Engineer: How does a small helical binder hold on to an exposed beta sheet, where greasy side chains lie among charged ones? Covering the first kind tends to take water away from the second. Our target is an allene oxide cyclase barrel-like domain-containing protein from Euzebyales.

The target sequence, possibly a single domain, is: MAMAGHGGESRGQLLIVRTRGVRDAFVDVGQRGESPGDFILFEETVRDRNGGRVIGRDSVRGELALRTFTIEGTIQIFRKGKIRVASTVFGQRDNAYAVTGGTGAYKGVGGELSVFDLAGGDTLLVFDLVR

The starting minibinder, 68 residues long, is: GEGMVIFEGVPVSPEVYALLYPYRNEPVEAAIERLERELQASRDDPERRRQLKEALAALHNVEARRAQ

Folding the sequences together gives this model.
């Protein structure tokens, strides 16, 4: 029979990592300067939460739309698997991305990624993963 | 800067200081570990989880600035 309400969600797994930029490229499409359709590509190392040991890598594409910015990317954790993320950014404080799937140890995951810029240029990624 | 408060040797905004106030009397590493445990324990409280994630990022940022 139907269960009482709270706690009916899938079990969560917290994964916290840092990323550090390795290379990036801005591709100016059409009109010079920032215009819709332009995109940025960047690749990063994925490191433990303290920013030390490299434990993976990511590849990210961000595209300028009319009034928004779309982002998609894949985070690989070496010897474990990959996590896919995507979102449209609607504002300056909009730092939550959907986890749209994964491979290997992350097969079947969904959930949310929260992204925080750190001093010195690293980024903190807080994955709230669910199955 | 203007209106900044010192948290464990690092200037932070008053809003960030208020967020970190519960952790003022412990080393940053211990605070981070405690926060992660609280995140794992708060699965059904979205607003608390948001605040804990912000505090976690703020503590990591304090740590990063100290290393500079």
């Amino acid at each position: 029979m139907a269960m009482a309400g709270h706690g009916g969600e899938s079990r969560g797994q917290l994964l916290i990592v840092r990323t550090r930029g390795v290379r990036d490229a801005f591709v100016d499409v059409g009109q010079r300067g920032e215009s819709p359709g332009d995109f940025i590509l960047f690749e990063e190392t994925v490191r433990d939460r303290n920013g030390g040991r490299v434990i993976g890598r990511d590849s990210v594409r961000g595209e300028l739309a009319l009034r928004t910015f779309t982002i998609e990317g894949t985070i690989q954790i070496f010897r474990k698997g990959k996590i896919r993320v995507a979102s449209t950014v609607f504002g300056q404080r909009d730092n939550a991305y959907a986890v749209t799937g994964g491979t290997g140890a992350y097969k079947g995951v969904g959930g949310e990624l929260s992204v925080f810029d750190l001093a010195g240029g690293d980024t903190l990624l807080v994955f709230d993963l669910v199955r | 800067g203007e209106g900044m408060v010192i948290f464990e040797g690092v200037p932070v905004s008053p809003e960030v200081y208020a967020l970190l106030y519960p952790y003022r009397n412990e080393p940053v590493e211990a605070a981070i570990e405690r926060l992660e445990r609280e995140l794992q324990a708060s699965r059904d409280d979205p607003e608390r989880r948001r605040q804990l994630k912000e505090a976690l990022a703020a503590l990591h940022n304090v740590e990063a600035r100290r290393a500079q």

Analyst: All structures and binding effects here are computed predictions, not laboratory measurements. The target's strands present Leu14, Ile16, Phe116, Leu118, Leu124 and Val126, with Arg18, Arg49 and Asp128 nearby. The binder meets them with its second and third helices.

Engineer: The first round is A57K, in the binder's third helix. What happens?

Analyst: It is predicted to bind worse than the parent, meaning the best design so far. Lysine rests against target Phe116 just as alanine does. I infer that a long, charged side chain is costly beside that hydrophobic ring, even though hydrogen bonds appear elsewhere.

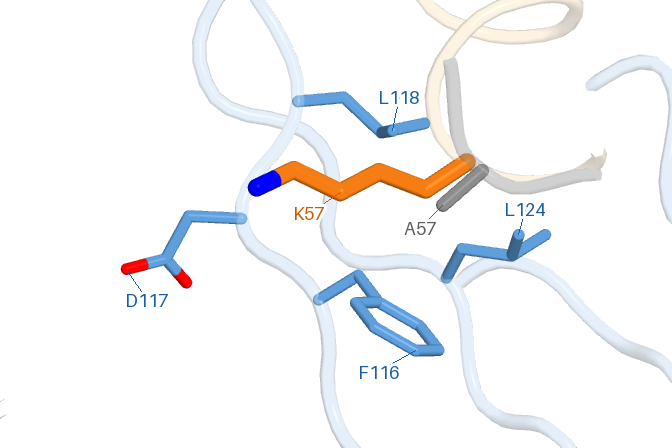
A57K beside target Phe116, Leu118 and Leu124, with the old side chain gray, the new one orange and target residues blue. The close-ups each come from a single predicted structure, whose polar contacts are dashed; some don't hold up in repeat predictions, and the text doesn't count them.

Engineer: What about E54P, in the same helix?

Analyst: Predicted affinity decreases. Both residues only graze target Phe116, so the contacts don't explain it. Proline lacks the backbone NH that a helix uses for hydrogen bonding, and probably disturbs this one.

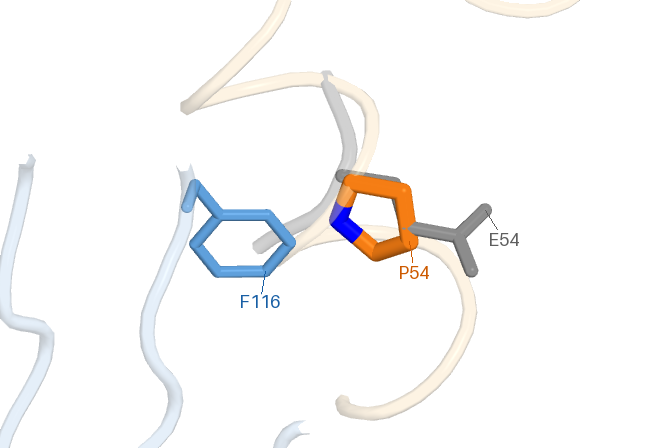
E54P next to target Phe116.

Engineer: How does K53Q+L56I+E63D fare?

Analyst: Predicted binding is about unchanged, and the parent stays. Binder Lys53 lies across target Phe116 and Val126 and forms a salt bridge with Asp128; glutamine keeps Val126 and hydrogen-bonds to target Ser114 instead. Position 56 remains marginal, and Asp63 loses the salt bridge that Glu63 makes to target Arg18. New contacts, such as binder Glu54 with target Phe116, may offset the losses, but the replacements can't be judged separately.

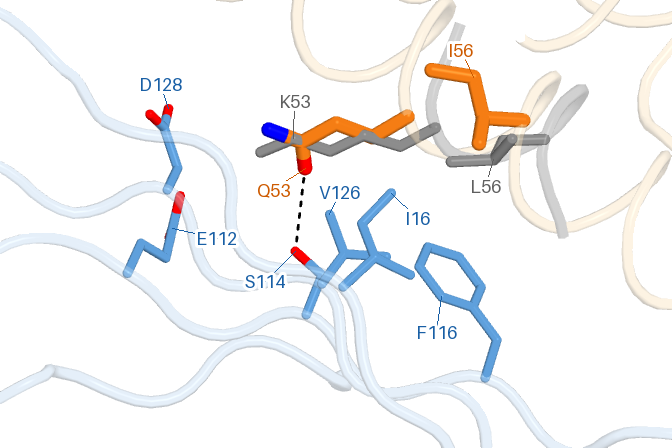
K53Q and L56I with target Ile16, Ser114, Phe116, Val126 and Asp128.

Engineer: And K53A alone?

Analyst: That is computed to be unfavorable. Alanine still touches target Phe116 but reaches neither Val126 nor Asp128. It likely gives up both packing and a salt bridge with too little in return.

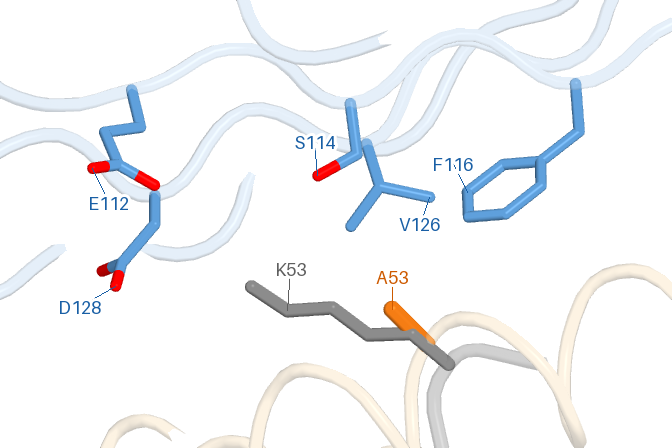
K53A facing target Phe116, Val126 and Asp128.

Engineer: What does Q40T+L56W+A57F do?

Analyst: The predicted effect is strongly negative, and the binder can no longer be placed reliably. In the parent, Gln40 meets target Leu14, Leu56 skims target Ile16 and Val126, and Ala57 sits against target Phe116. Large rings at 56 and 57 may hold the helix off the sheet, though no single replacement can be blamed.

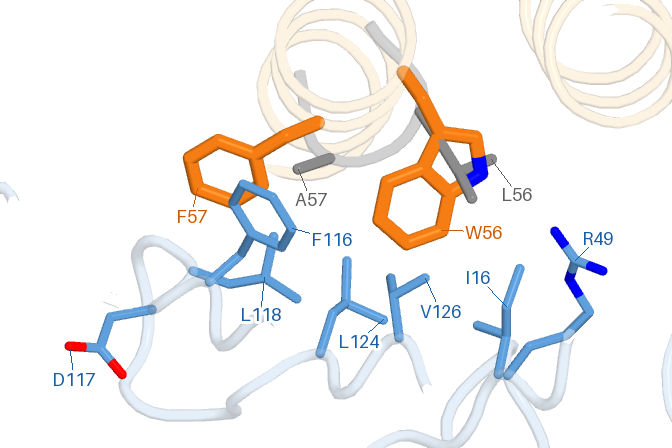
L56W and A57F near target Ile16, Phe116, Leu124 and Val126.

Engineer: Over in the second helix, what comes of L39A?

Analyst: It is computed to be roughly neutral, so the parent is kept. Binder Leu39 leans on target Leu14, which alanine hardly reaches. Either that contact is worth little, or gains elsewhere compensate, including binder Leu56 settling against target Ile16.

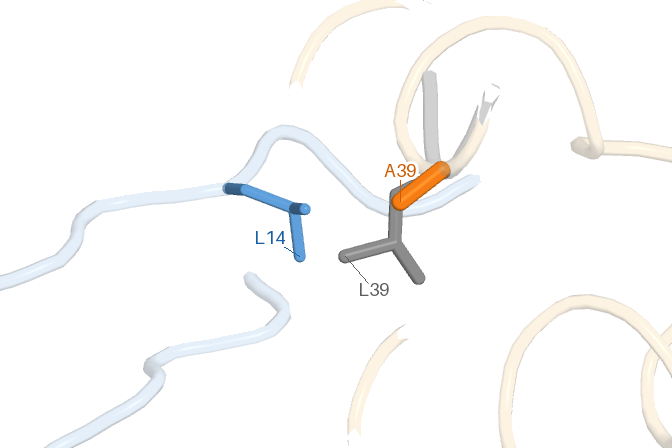
L39A beside target Leu14.

Engineer: And L39R at the same position?

Analyst: Predicted affinity decreases sharply. With no dependable bound arrangement, there are no new contacts to read. Since alanine is tolerated, losing leucine's contact with target Leu14 is an unlikely cause. More plausibly, arginine brings bulk and charge to a nonpolar spot that can't accommodate them.

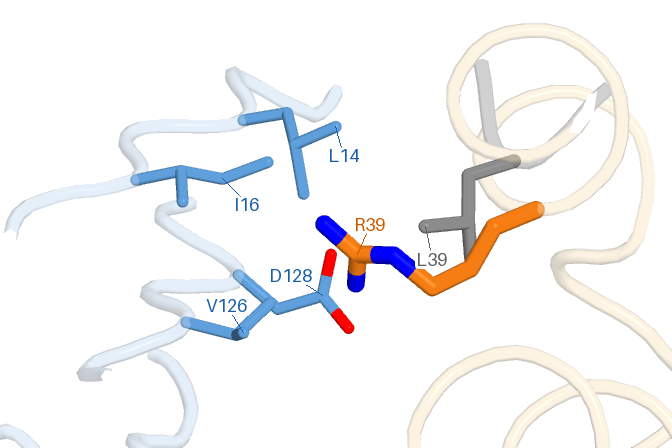
L39R laid onto the parent's pose, near target Leu14, Ile16, Val126 and Asp128.

Engineer: Back on the third helix, how does N61E compare?

Analyst: This replacement is predicted to bind worse. Binder Asn61 contacts target Leu118 and hydrogen-bonds to the backbone of target Ala119. Glutamate keeps both and adds packing against Ala119, so the contacts don't account for the result. The cost of partly burying a charge is one possibility.

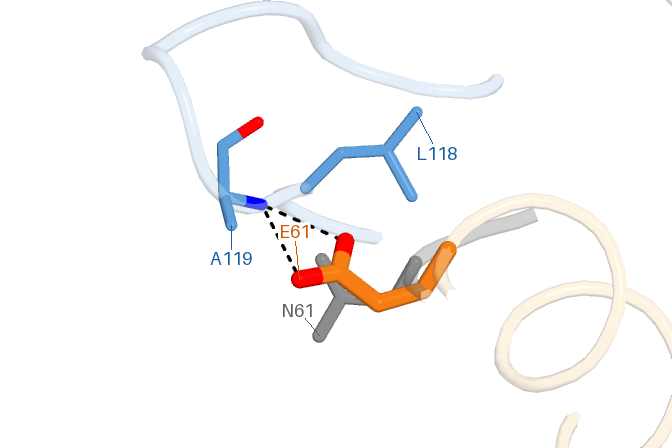
N61E with target Leu118 and Ala119.

Engineer: A turn further along, what about A64K?

Analyst: Predicted affinity holds about level, and the parent stands. Alanine only brushes the target, whereas lysine reaches target Leu118 and Ala119, hydrogen-bonds to the latter's backbone and pairs with Asp122. It also comes close to target Arg18, and that repulsion may cancel the gains.

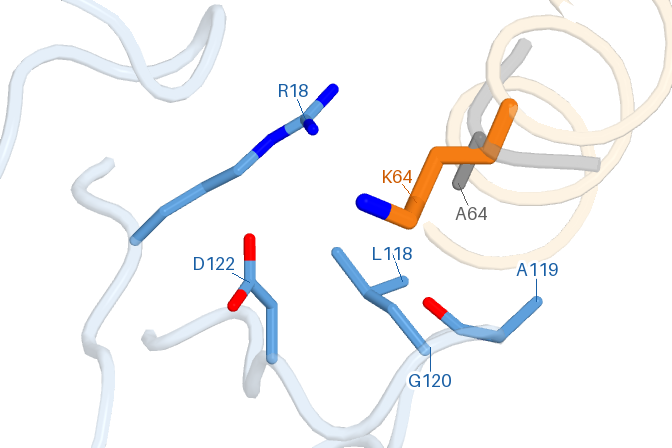
A64K among target Arg18, Leu118, Ala119 and Asp122.

Engineer: What is the result for K53D?

Analyst: It is computed to be highly unfavorable, with no trustworthy placement of the binder. Lysine's salt bridge to target Asp128 is removed, and a negative charge would now face that residue and target Glu112. Repulsion would explain why aspartate fares worse than alanine here.

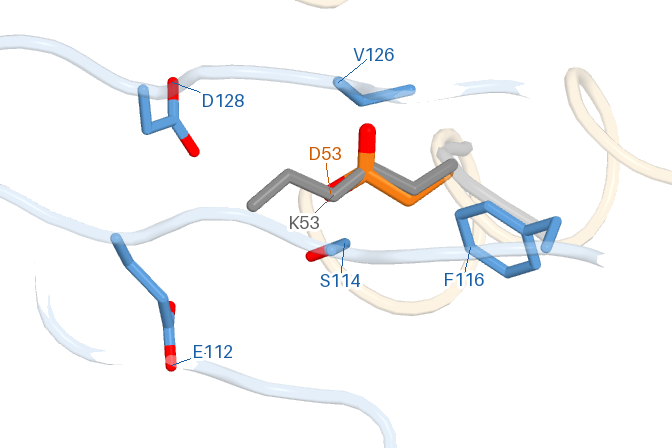
K53D superimposed on the parent's pose, with target Glu112, Phe116, Val126 and Asp128.

Engineer: How does the round with E36R+K53Q+N61R turn out?

Analyst: The design is predicted to bind far worse, and its position on the target becomes uncertain. In the parent, Glu36 touches target Ile16 and pairs with target Arg49, so arginine there could be repelled. But the Lys53 salt bridge to target Asp128 goes too, and Asn61 is replaced beside target Leu118, which leaves the cause open.

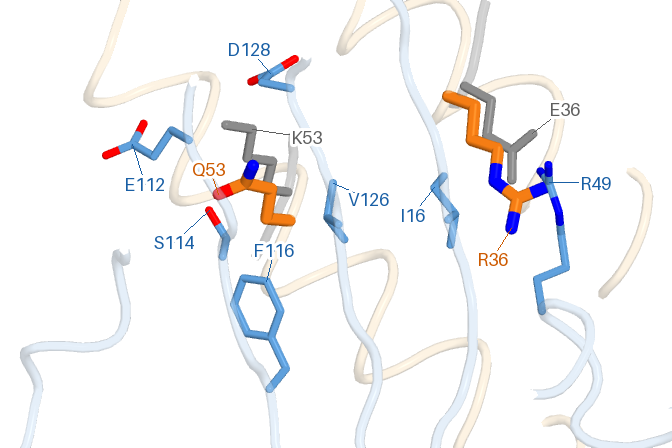
K53Q and E36R overlaid on the parent's pose, with target Ile16, Arg49, Phe116 and Asp128.

Engineer: And R49T+A64G+Q68L?

Analyst: The predicted effect is negative. The binder's own Arg49 forms a salt bridge with target Asp128, which threonine scarcely reaches. Binder positions 64 and 68 lose their faint contacts around target Ala119, and binder Arg65 leaves that residue too. The missing salt bridge is a reasonable suspect, but glycine may also loosen the helix end.

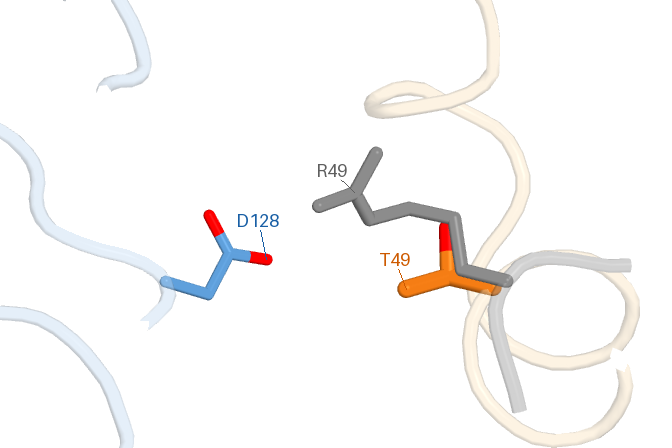
Binder R49T opposite target Asp128.

Engineer: What happens with E36Q?

Analyst: Predicted affinity increases, and this becomes the parent. Glutamine gives up the salt bridge to target Arg49 but lies against both Leu14 and Ile16 of the target, where glutamate meets only Ile16. A neutral amide is probably easier to bury there than a charge. Elsewhere, binder Leu56 takes over target Val126 from Lys53, binder His60 hydrogen-bonds to target Arg49, and binder Glu63 loses target Arg18.

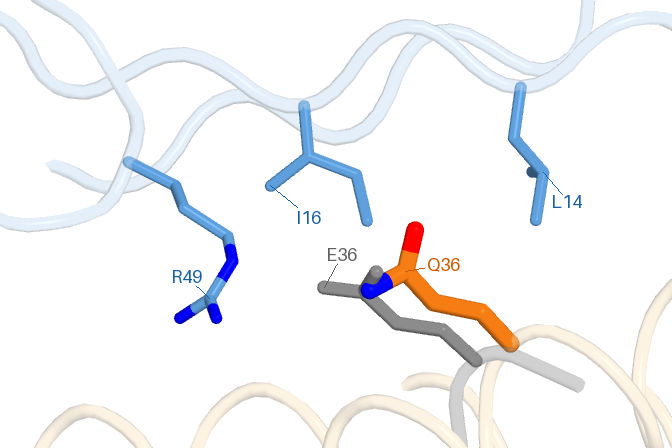
E36Q with target Leu14, Ile16 and Arg49.

Engineer: On that parent, what does A57G do?

Analyst: It is computed to be favorable and is carried forward with Gln36. Alanine presses on target Phe116, while glycine only lightly touches Phe116, Leu118 and Leu124. Binder Gln68 also gains contact with target Ala119. Glycine usually costs helix stability, so my inference is that removing the methyl lets the helix seat more comfortably on the sheet.

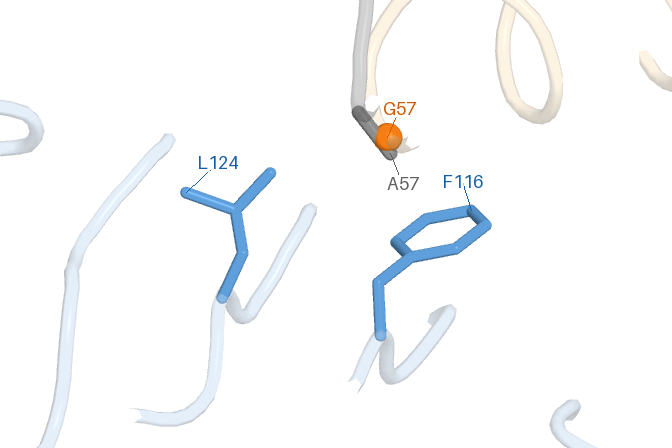
A57G over target Phe116 and Leu124.

Engineer: Then how about G57S?

Analyst: That is predicted to bind much worse, so Gly57 stays. Serine restores contact with target Phe116, while binder Gln68 loses target Ala119. The contacts alone don't explain so large a drop. Tight space would fit the alanine and lysine results as well, and serine may additionally bury an unpaired hydroxyl.

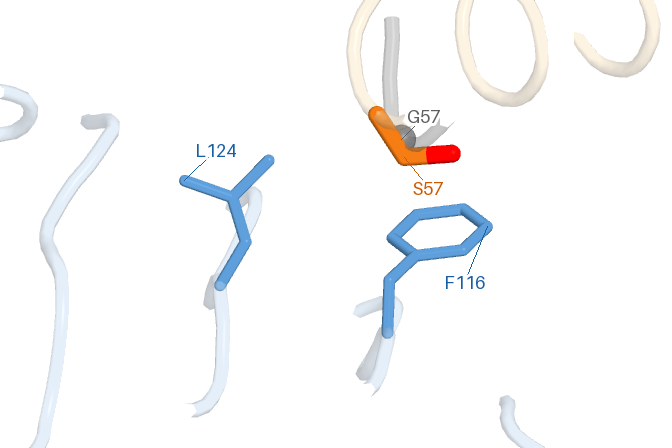
G57S over target Phe116 and Leu124.

Engineer: What comes of G1S+K53T+H60F?

Analyst: The predicted effect is positive, and all three are kept. Ser1 only brushes target Arg93. Lys53, which in this parent pairs with target Glu112 and Asp128, gives way to a threonine nestled against target Phe116 and Val126. His60 touches target Leu124 and hydrogen-bonds to target Arg49; phenylalanine lies against both and adds target Ile16. Binder Gln36 now supplies a hydrogen bond to that arginine. Better nonpolar coverage may outweigh the lost salt bridges, but no replacement is isolated.

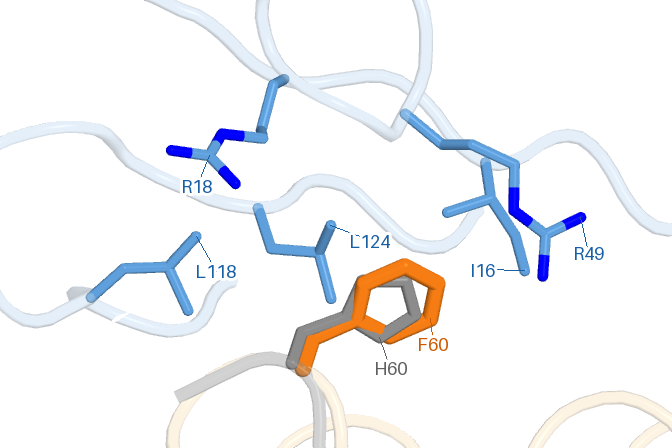
H60F among target Ile16, Arg18, Arg49, Leu118 and Leu124.

Engineer: Which design is best overall?

Analyst: The one carrying G1S+E36Q+K53T+A57G+H60F. It is predicted to bind far better than the start, with a confidently modelled interface.

Its sequence is: SEGMVIFEGVPVSPEVYALLYPYRNEPVEAAIERLQRELQASRDDPERRRQLTEALGALFNVEARRAQ

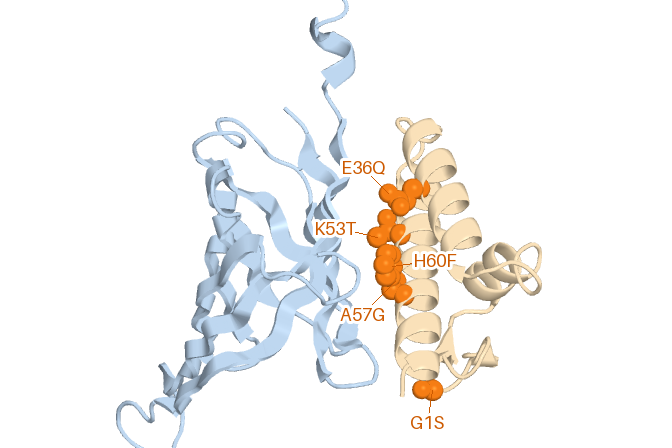
The final complex, with the target pale blue, the binder pale orange and side chains that differ from the start as orange spheres.

Engineer: So what does this target want from a binder?

Analyst: The predictions favor an uncharged, close-fitting face over the hydrophobic strands. The clearest preferences are glutamine at binder position 36, against target Leu14 and Ile16, and glycine at 57, over target Phe116. Threonine at 53, on target Phe116 and Val126, and phenylalanine at 60, on target Ile16, Arg49 and Leu124, are supported only as part of a combination.

At the edges, they favor keeping binder Asn61 by the backbone of target Ala119, and probably binder Arg49 paired with target Asp128. Position 39 accepts leucine or alanine. They disfavor arginine at 39, alanine or aspartate at 53, proline at 54, glutamate at 61 and every side chain tried at 57. Extra contacts alone don't ensure better predicted binding here; fit and the placement of charge appear to matter more.